Binding a minibinder to a putative pre-16S rRNA nuclease

A surface that mixes hydrocarbon with charge poses a double problem: a partner has to cover the nonpolar groups while compensating any polar ones that it removes from water. This site on a putative pre-16S rRNA nuclease from Phycisphaerae was such a surface. Its helices presented valine, leucine and methionine among charged side chains and glutamines, beside a short strand and neighboring loops. All structures and binding effects described here were predicted by computation, and none was measured.

Target sequence: MSNDEGRMTNENRPPGRLLGVDFGSKRIGLSICDPACSIASPLATVDAGGGDEAAAGAVLRAAESFAPVAIVLGLPLNMDGTEGPQAKATRRFGQVLAGIVRLPVYLWDERLSSVAAEDALRDAALPRKKQRARVDRVAAQMILQGFLDAGAWWREPEYVPS

Starting minibinder, 79 residues: DFAALGFSREQVEEYFAALDRAPRDPEADQTGPFERRYAEARRSGDPEEARRAKRNIRLAPRIFLEIYPRYLKAEERRQ

Predicted structure:
């Protein structure tokens, strides 16, 4: 982080890949970007069962070969910008995630990445696990891409290990 | 109607297949049709194609969410 407020310079760019995370109570969607922090791609879907530590461990195992240097976690605010139960659960997960994966965690307002259409698809009874997992990965991609496009790494991460 | 959105049916189906794969190589295994075209454009030094390919990578998830319910219905009718 630097004191160059609002500037998107190479000096402030993270020195590697970022991991995008779409947290849900059942499943977690993951995305990864290139080392130059330009393009997000879908990565994986992992189970969220077993509590936050187990879920964070699954995230670590899915992403560790890519050696990400920070995490972008989507924050599902209500339409009016307030935090509902999902946003509060996401914040609790973010704190655990930072500790288990040992990386800084940025929060990213999902409304800025147009993820709302994804909620409608999730609410539709998609009959196959593969169909649901595809939506999770796309949502994680949209979260990460929105963060990259805004150059939001100049902000402070919400959670930092140790 | 994928063609109205600038995508061929083959590109859409390859994009869906790419969503299902677990990557094994961080540089190679995440490539869908748009990422592949981006990499090719960068190697060949074609900046206009690289910009177009990059734009398509950014648009694909939004287009996916828009067309996915209709795509699933069309697959059901073919069966």
């Amino acid at each position: 982080m630097s004191n160059d407020e609002g500037r998107m310079t190479n000096e402030n760019r993270p020195p590697g890949r970022l991991l995008g995370v779409d947290f849900g109570s059942k499943r977690i969607g993951l995305s990864i970007c290139d080392p130059a922090c330009s393009i997000a791609s879908p990565l994986a879907t992992v189970d969220a069962g077993g509590g936050d530590e187990a879920a964070a461990g699954a995230v670590l195992r899915a992403a560790e070969s890519f050696a990400p240097v920070a995490i972008v976690l989507g924050l599902p605010l209500n339409m009016d910008g307030t935090e509902g139960p999902q946003a509060k659960a996401t914040r609790r997960f973010g704190q655990v995630l930072a500790g288990i994966v040992r990386l800084p965690v940025y929060l990213w307002d999902e409304r800025l990445s147009s993820v709302a259409a994804e909620d409608a698809l999730r609410d539709a009874a998609l009959p196959r696990k593969k169909q649901r997992a595809r939506v999770d990965r796309v949502a994680a991609q949209m979260i990460l891409q929105g963060f990259l496009d805004a150059g939001a790494w100049w902000r402070e991460p919400e959670y930092v290990p140790s | 109607d994928f063609a109205a959105l600038g995508f061929s049916r083959e590109q859409v189906e390859e994009y869906f297949a790419a969503l299902d794969r677990a990557p094994r190589d961080p540089e190679a295994d995440q490539t869908g049709p748009f990422e592949r075209r981006y990499a090719e454009a960068r190697r060949s030094g074609d900046p206009e194609e690289a910009r177009r390919a990059k734009r398509n990578i950014r648009l694909a998830p939004r287009i996916f969410l828009e067309i996915y319910p209709r795509y699933l219905k069309a697959e059901e009718r073919r069966q």

The binder met the site mainly through helices 1 and 4. At each step, a script made one or two changes to the template, meaning the best design so far, and the variant was compared with that template.

Step 1. Gln30Leu + Tyr68Thr altered two binder helices. Gln30, in helix 2, had rested against target Ile32 and Ser41, while Tyr68, in helix 4, had contacted Gln131 and Val135 and hydrogen-bonded to Arg134. Predicted affinity decreased. Leu30 only grazed target Ser41, and Thr68 scarcely reached Leu126. Threonine was probably too short to stand in for the phenol ring, although either change could have caused the loss.

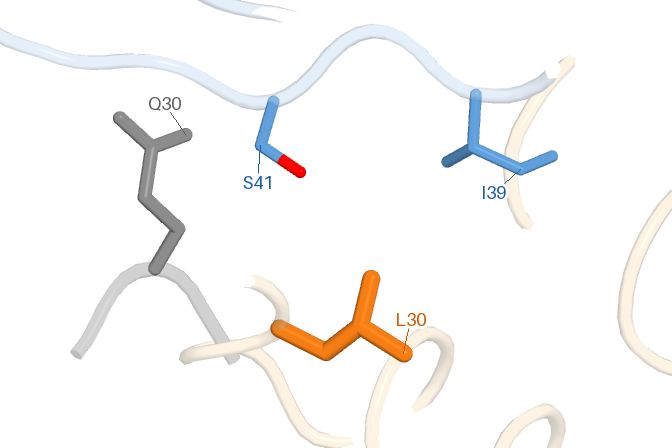
Gln30Leu near target Ile39 and Ser41, with the old binder laid onto the new pose, the old side chain in gray, the new one in orange and target residues in blue. These views use one predicted model apiece and draw its polar contacts as dashes; the discussion ignores those that don't recur across predictions.

Step 2. Phe64Ile replaced a ring in helix 4 that had lain against target Arg134, Val135 and Val138. The change was disfavored by the calculation. Ile64 made no lasting contact, and binder Leu65 and Pro69 both lost their packing against target Leu121. Hydrophobicity alone seemed insufficient here, since the shorter, branched side chain lacked the reach of the ring.

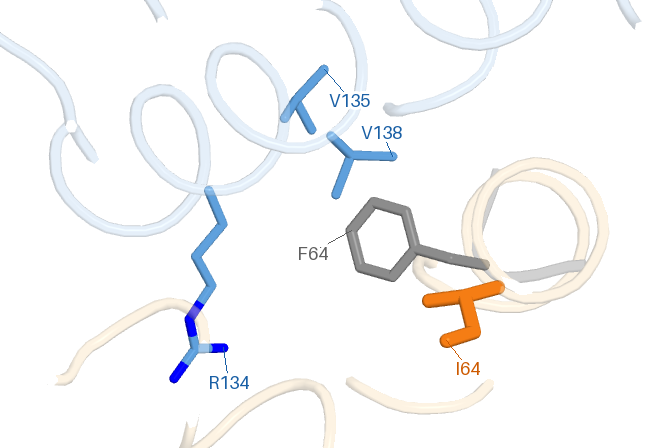
Phe64Ile with target Arg134, Val135 and Val138.

Step 3. Pro23Val + Pro61Met exchanged two binder prolines. Pro23, in helix 1, had touched target Leu43 and Phe66, and Pro61, in helix 4, had touched Gln141 and Met142. The predicted effect was strongly negative. The variant could not be placed reliably on the target, so its contacts were unknown. The compact shape or backbone restraint of either proline may have mattered.

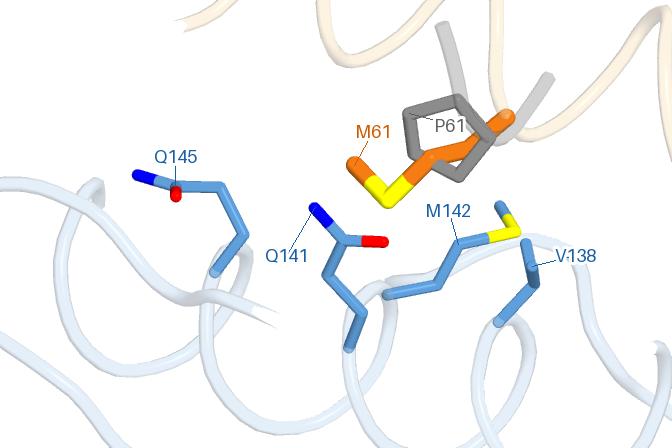
Pro61Met among target Val138, Gln141, Met142 and Gln145.

Step 4. Tyr68Phe removed only the hydroxyl from the binder residue that had met target Gln131 and Val135 and hydrogen-bonded to Arg134. This was predicted to weaken binding. The ring kept both packing partners and added Leu126, but the hydrogen bond disappeared, as did the contact of binder Pro61 with target Gln141. The hydroxyl therefore appeared to be worth more than the added packing.

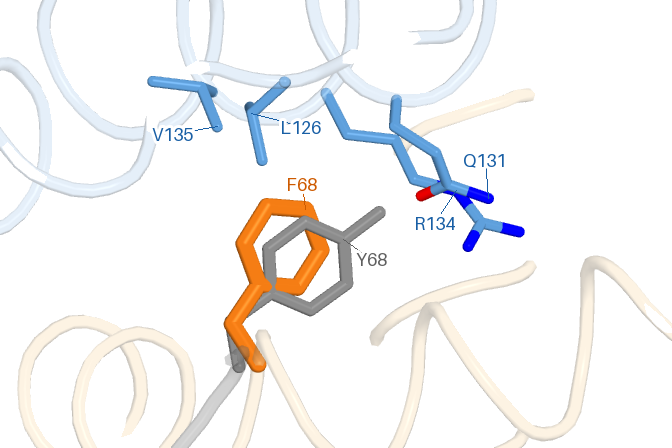
Tyr68Phe beside target Leu126, Gln131, Arg134 and Val135.

Step 5. Both changes in Arg58Lys + Pro61Leu fell in helix 4. Arg58 had lain along target Gln145 and formed a salt bridge with Asp149, and Pro61 had sat against Gln141 and Met142. The variant was expected to be a much weaker binder, and no dependable model of the complex emerged. Because lysine preserved the charge, suspicion fell on the bulkier residue at position 61, but the two effects were not separated.

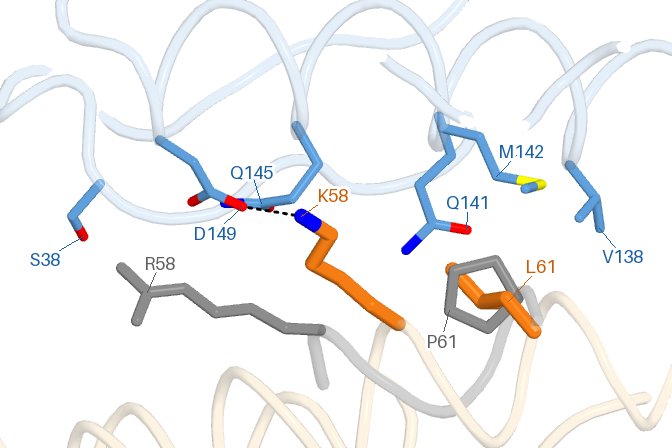
Arg58Lys + Pro61Leu with target residues including Gln141, Met142, Gln145 and Asp149.

Step 6. Leu72Phe enlarged a side chain of helix 4 that had packed against target Gln131. The predicted effect was negative. Phe72 retained that partner and also reached Leu126 and Pro127, so the contacts did not explain the result. Touching more of the target was no guarantee of a better prediction.

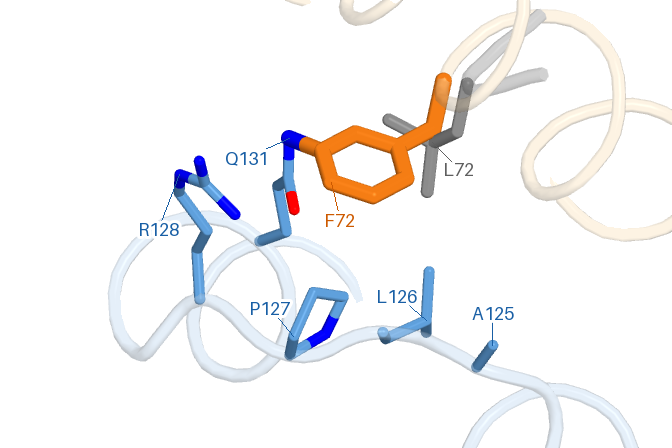
Leu72Phe beside target Leu126, Pro127 and Gln131.

Step 7. Asp20Arg + Arg62His reversed a charge in helix 1 and shortened a side chain in helix 4. Asp20 had formed salt bridges with target Lys130 and Arg134, whereas Arg62 had only brushed Ser113, Ser114 and Met142. The calculation disfavored the pair and left the binding geometry uncertain. Repulsion between Arg20 and the two target cations was a plausible cause, though His62 may have contributed.

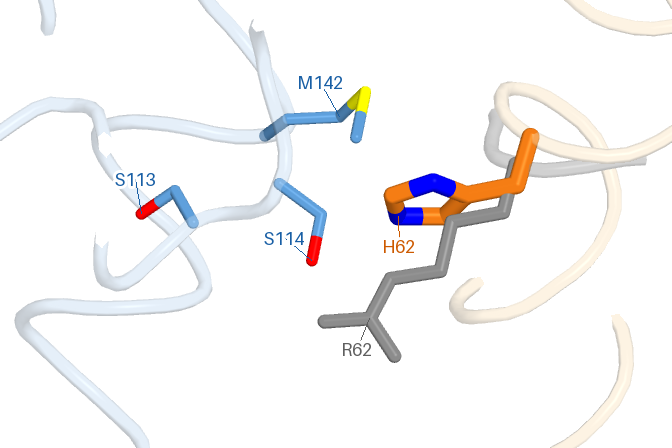
Arg62His near target Ser113, Ser114 and Met142, with the variant laid onto the earlier design's pose.

Step 8. Leu19Val + Pro61Lys involved both main binding helices. Leu19 had nestled among target Pro42, Arg134 and Val138, with a backbone hydrogen bond to Arg137, and Pro61 had adjoined Gln141 and Met142. Predicted affinity decreased sharply, and no trustworthy bound arrangement was found. Valine may have left a gap, or lysine may have forced a long, charged chain into a close contact.

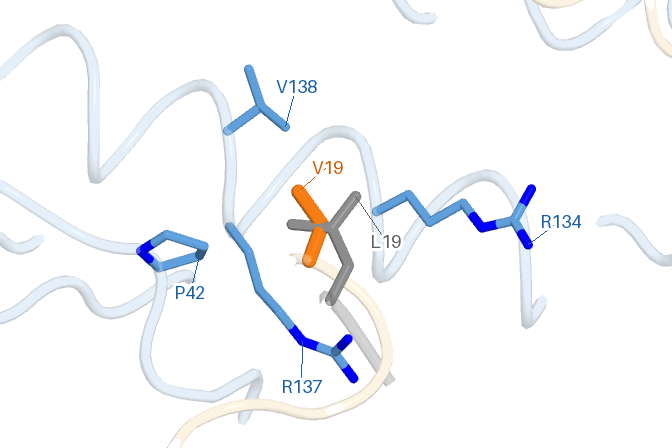
Leu19Val with target Pro42, Arg134, Arg137 and Val138.

Step 9. Leu19Ala + Leu72Thr trimmed two binder leucines, the first of which had covered target Pro42, Arg134 and Val138, and the second Gln131. The combination was strongly disfavored by the calculation. The position of the binder remained unresolved. Loss of nonpolar surface at position 19 would fit both this step and the previous one, although neither isolated it.

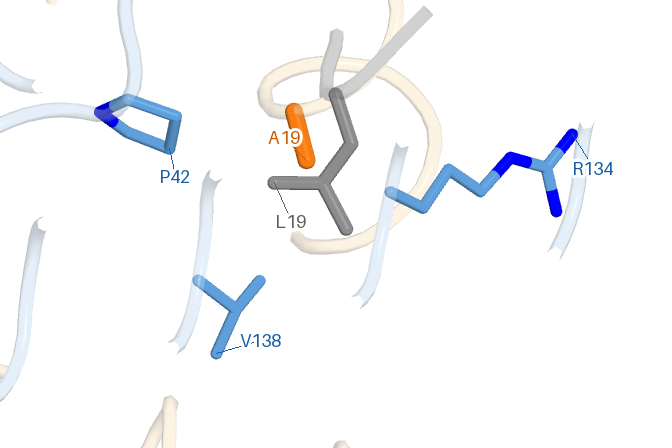
Leu19Ala with target Pro42, Arg134 and Val138.

Step 10. Phe16Ile + Glu35Gln modified helices 1 and 3. Phe16 had made marginal contact with target Arg134, and Glu35 had hydrogen-bonded to Ser41. Predicted affinity increased, and the variant became the template. Ile16 packed against Arg134, while Gln35 kept the bond to Ser41, contacted Ile39 and hydrogen-bonded to the backbone of Ala40. An amide can donate a hydrogen bond where a carboxylate cannot, which may have suited the target strand, but the gain could have come from either change.

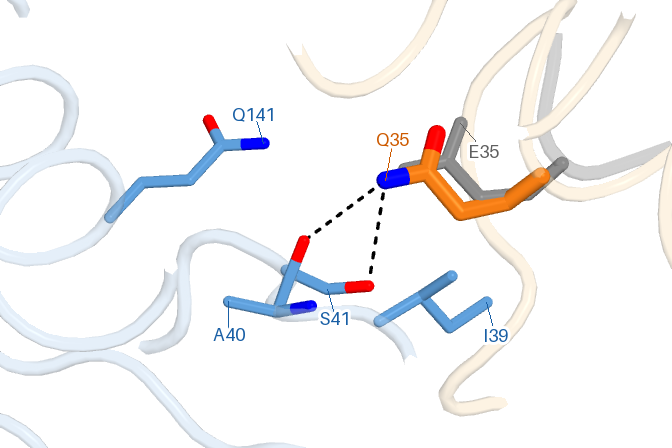
Glu35Gln near target Ile39, Ala40, Ser41 and Gln141.

Step 11. Asp25Val + Arg62Leu substituted hydrocarbon for two charges on the new template. Asp25, in a loop, had skimmed target Phe66, and Arg62 had lightly touched Ser113, Ser114 and Met142. The pair was predicted to weaken binding. Val25 settled against Ser65 and Phe66, but Leu62 found no steady partner. Elsewhere, binder Gln35 and Pro61 gained packing with target Ser41 and Val138, respectively, while Ile16 and Tyr68 lost theirs with Arg134 and Val135. The losses may have outweighed the gains.

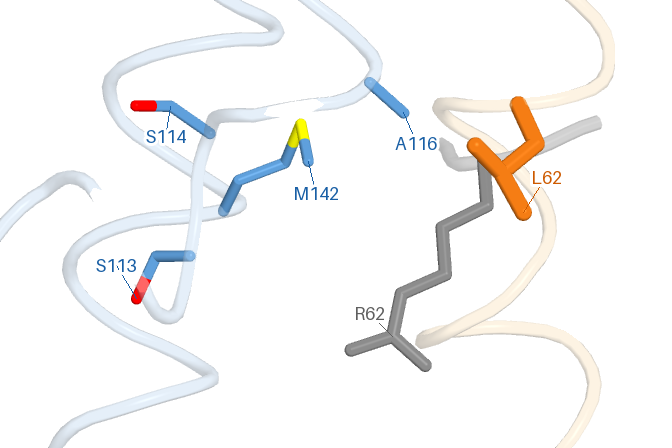
Arg62Leu near target Ser113, Ser114, Ala116 and Met142.

Step 12. Asp20Asn neutralized the binder carboxylate that had paired with target Lys130 and Arg134, with little difference in size. The resulting design was expected to be a weaker binder. Asn20 hydrogen-bonded to Arg134, but both salt bridges were gone. This single change suggested that the negative charge itself mattered, in agreement with step 7.

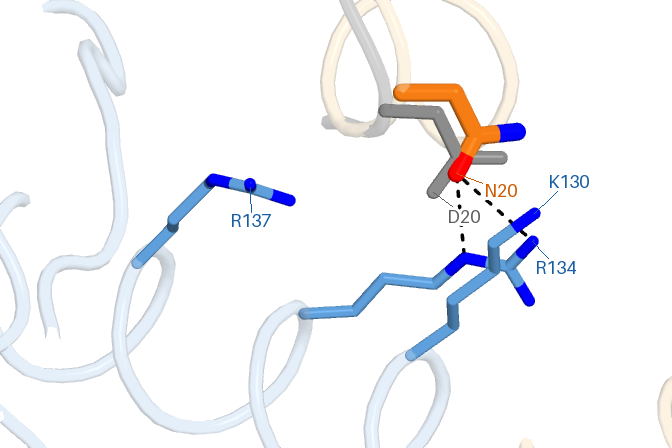
Asp20Asn with target Lys130, Arg134 and Arg137.

Step 13. Pro69Glu introduced an acid into helix 4, where proline had rested on target Leu121. Predicted affinity decreased. Glu69 still touched Leu121, so no lost contact accounted for the difference. One possible cost was the partial dehydration of a carboxylate beside a nonpolar partner.

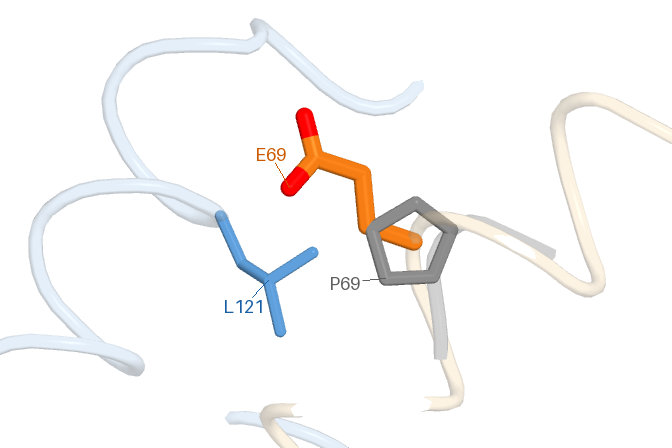
Pro69Glu next to target Leu121.

Step 14. Leu19Met put an unbranched chain at the binder position that had contacted target Pro42, Arg134 and Val138. Predicted affinity was essentially unchanged, and the template kept leucine. Met19 preserved those contacts and the backbone hydrogen bond to Arg137. Nearby, binder Asp20 traded target Lys130 for Arg137 and Pro23 traded Leu43 for Ala44, while Gln35 lost its bond to Ala40. The position apparently tolerated a different shape of similar nonpolar bulk.

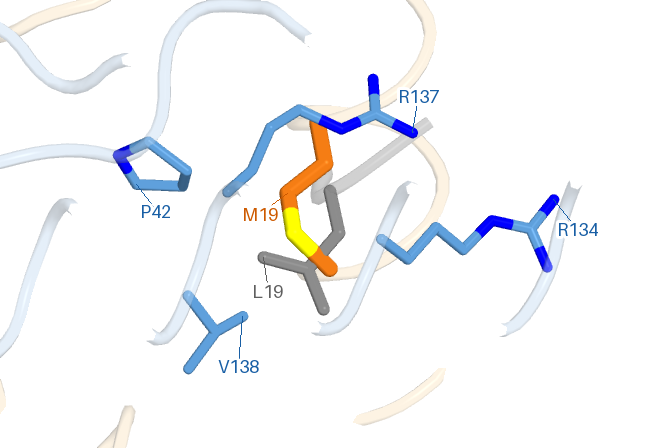
Leu19Met among target Pro42, Arg134, Arg137 and Val138.

Step 15. Lys54Ala + Pro61Tyr made one residue of helix 4 smaller and another larger. Lys54 had hydrogen-bonded to target Ser38 and leaned on Ile39, and Pro61 had contacted Met142. The changes were predicted to weaken binding greatly, and the complex could not be modelled with confidence. Methionine, leucine, lysine and tyrosine at position 61 had now all accompanied large losses. This suggested a need for the compact proline, although a second change was present every time.

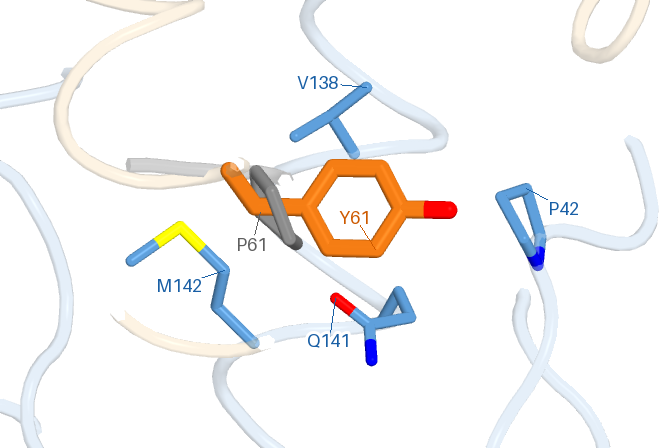
Pro61Tyr with target Pro42, Val138, Gln141 and Met142.

Step 16. Lys54Thr changed only the binder lysine that had engaged target Ser38 and Ile39. The predicted effect was negative. Thr54 stayed against Ile39 but made no hydrogen bond to Ser38, and binder Phe64 lost contact with target Val135. Threonine can also donate a hydrogen bond, but it probably lacked the necessary reach.

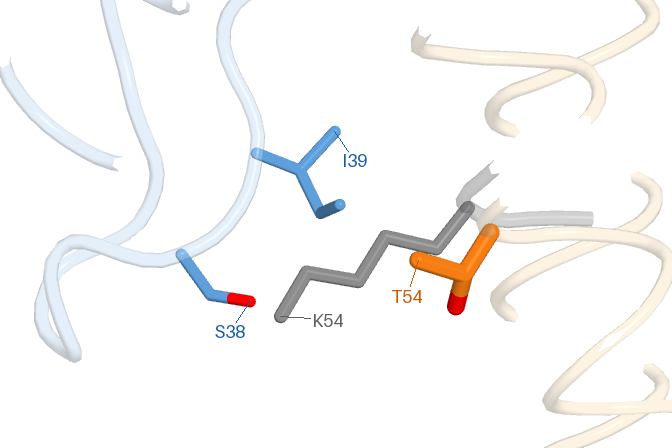
Lys54Thr beside target Ser38 and Ile39.

Step 17. Thr31Ser removed a methyl group from a residue of helix 2 that had no persistent contact with the target. The predicted effect was about neutral, and the change was not carried forward. Ser31 likewise stayed clear of the target, which presumably explained the indifference.

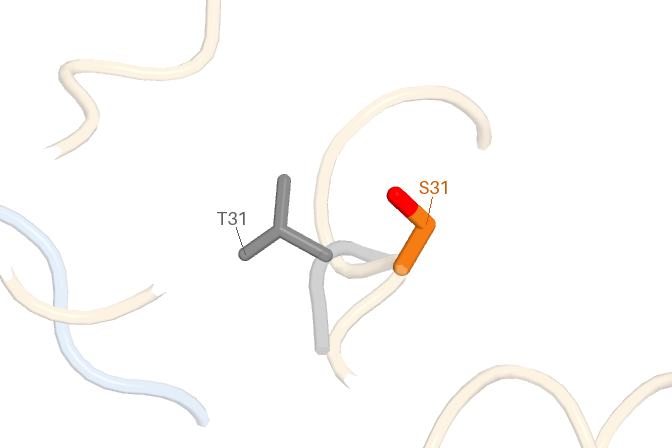
Thr31Ser, with no target residue close enough to be drawn.

Step 18. Asp29Phe placed an aromatic ring in helix 2, where aspartate had made a salt bridge with target Arg17 and a backbone hydrogen bond to Ser41. The change was favored by the calculation and entered the template. Phe29 lay against Ser41 and Pro42, and the binder shifted on the target. Binder Tyr15 gained packing with target Gln141, as did Ala22 with Pro42 and Leu43. Meanwhile, binder Pro23 left Leu43, and Gln35 lost its hydrogen bonds to Ala40 and Ser41. Covering the strand seemed to repay the loss of polar interactions, which face competition from water at a protein surface.

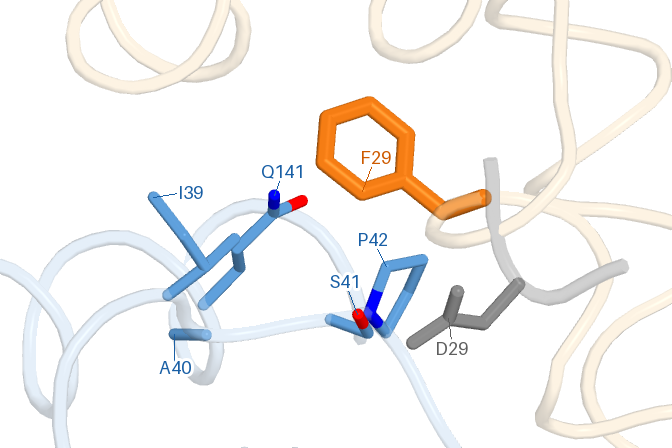
Asp29Phe near target Ile39, Ala40, Ser41 and Pro42, with the old binder laid onto the new pose.

The best design overall carried Phe16Ile + Asp29Phe + Glu35Gln. It was expected to be a much stronger binder than the starting design, and its interface was predicted with confidence.

Final sequence: DFAALGFSREQVEEYIAALDRAPRDPEAFQTGPFQRRYAEARRSGDPEEARRAKRNIRLAPRIFLEIYPRYLKAEERRQ

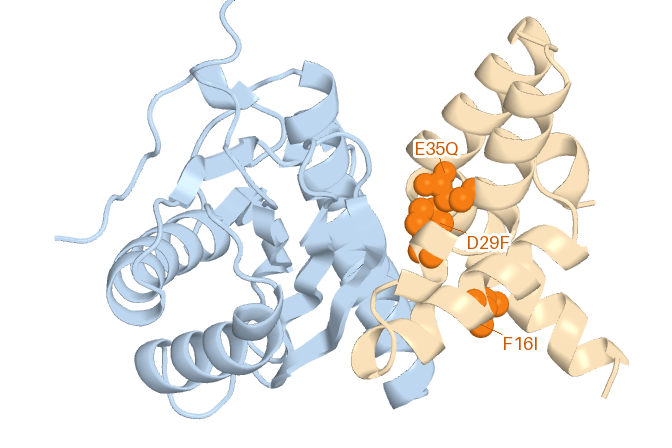
The whole final complex, with the target in pale blue, the binder in pale orange and the side chains that differ from the start as orange spheres.

Taken together, the predictions favored a binder that covered target Val135, Val138 and Met142 with well-fitted, largely nonpolar side chains. On the binder, this meant leucine or methionine at position 19, phenylalanine at 64, tyrosine with its hydroxyl at 68 and probably proline at 61. Pro69 and Leu72 were preferred to the alternatives tried, and phenylalanine at 29 extended the packing over target Ser41 and Pro42. Binder Ile16 and Gln35 were favored as a pair, although the hydrogen bonds of Gln35 did not survive in the final model. Binder Tyr15, Ile57 and Leu65 also lined the interface but were never varied.

Among polar groups, the predictions favored an acid at binder position 20, facing target Arg134, and lysine over threonine at 54. Binder Arg58 remained paired with target Asp149, though its contribution was never isolated. The changes to avoid, on this computed evidence, were removing the negative charge at 20, giving up the ring at 64 or the hydroxyl at 68, and placing glutamate at 69 or phenylalanine at 72. The paired changes also argued, less directly, against a smaller side chain at 19 or a larger one at 61.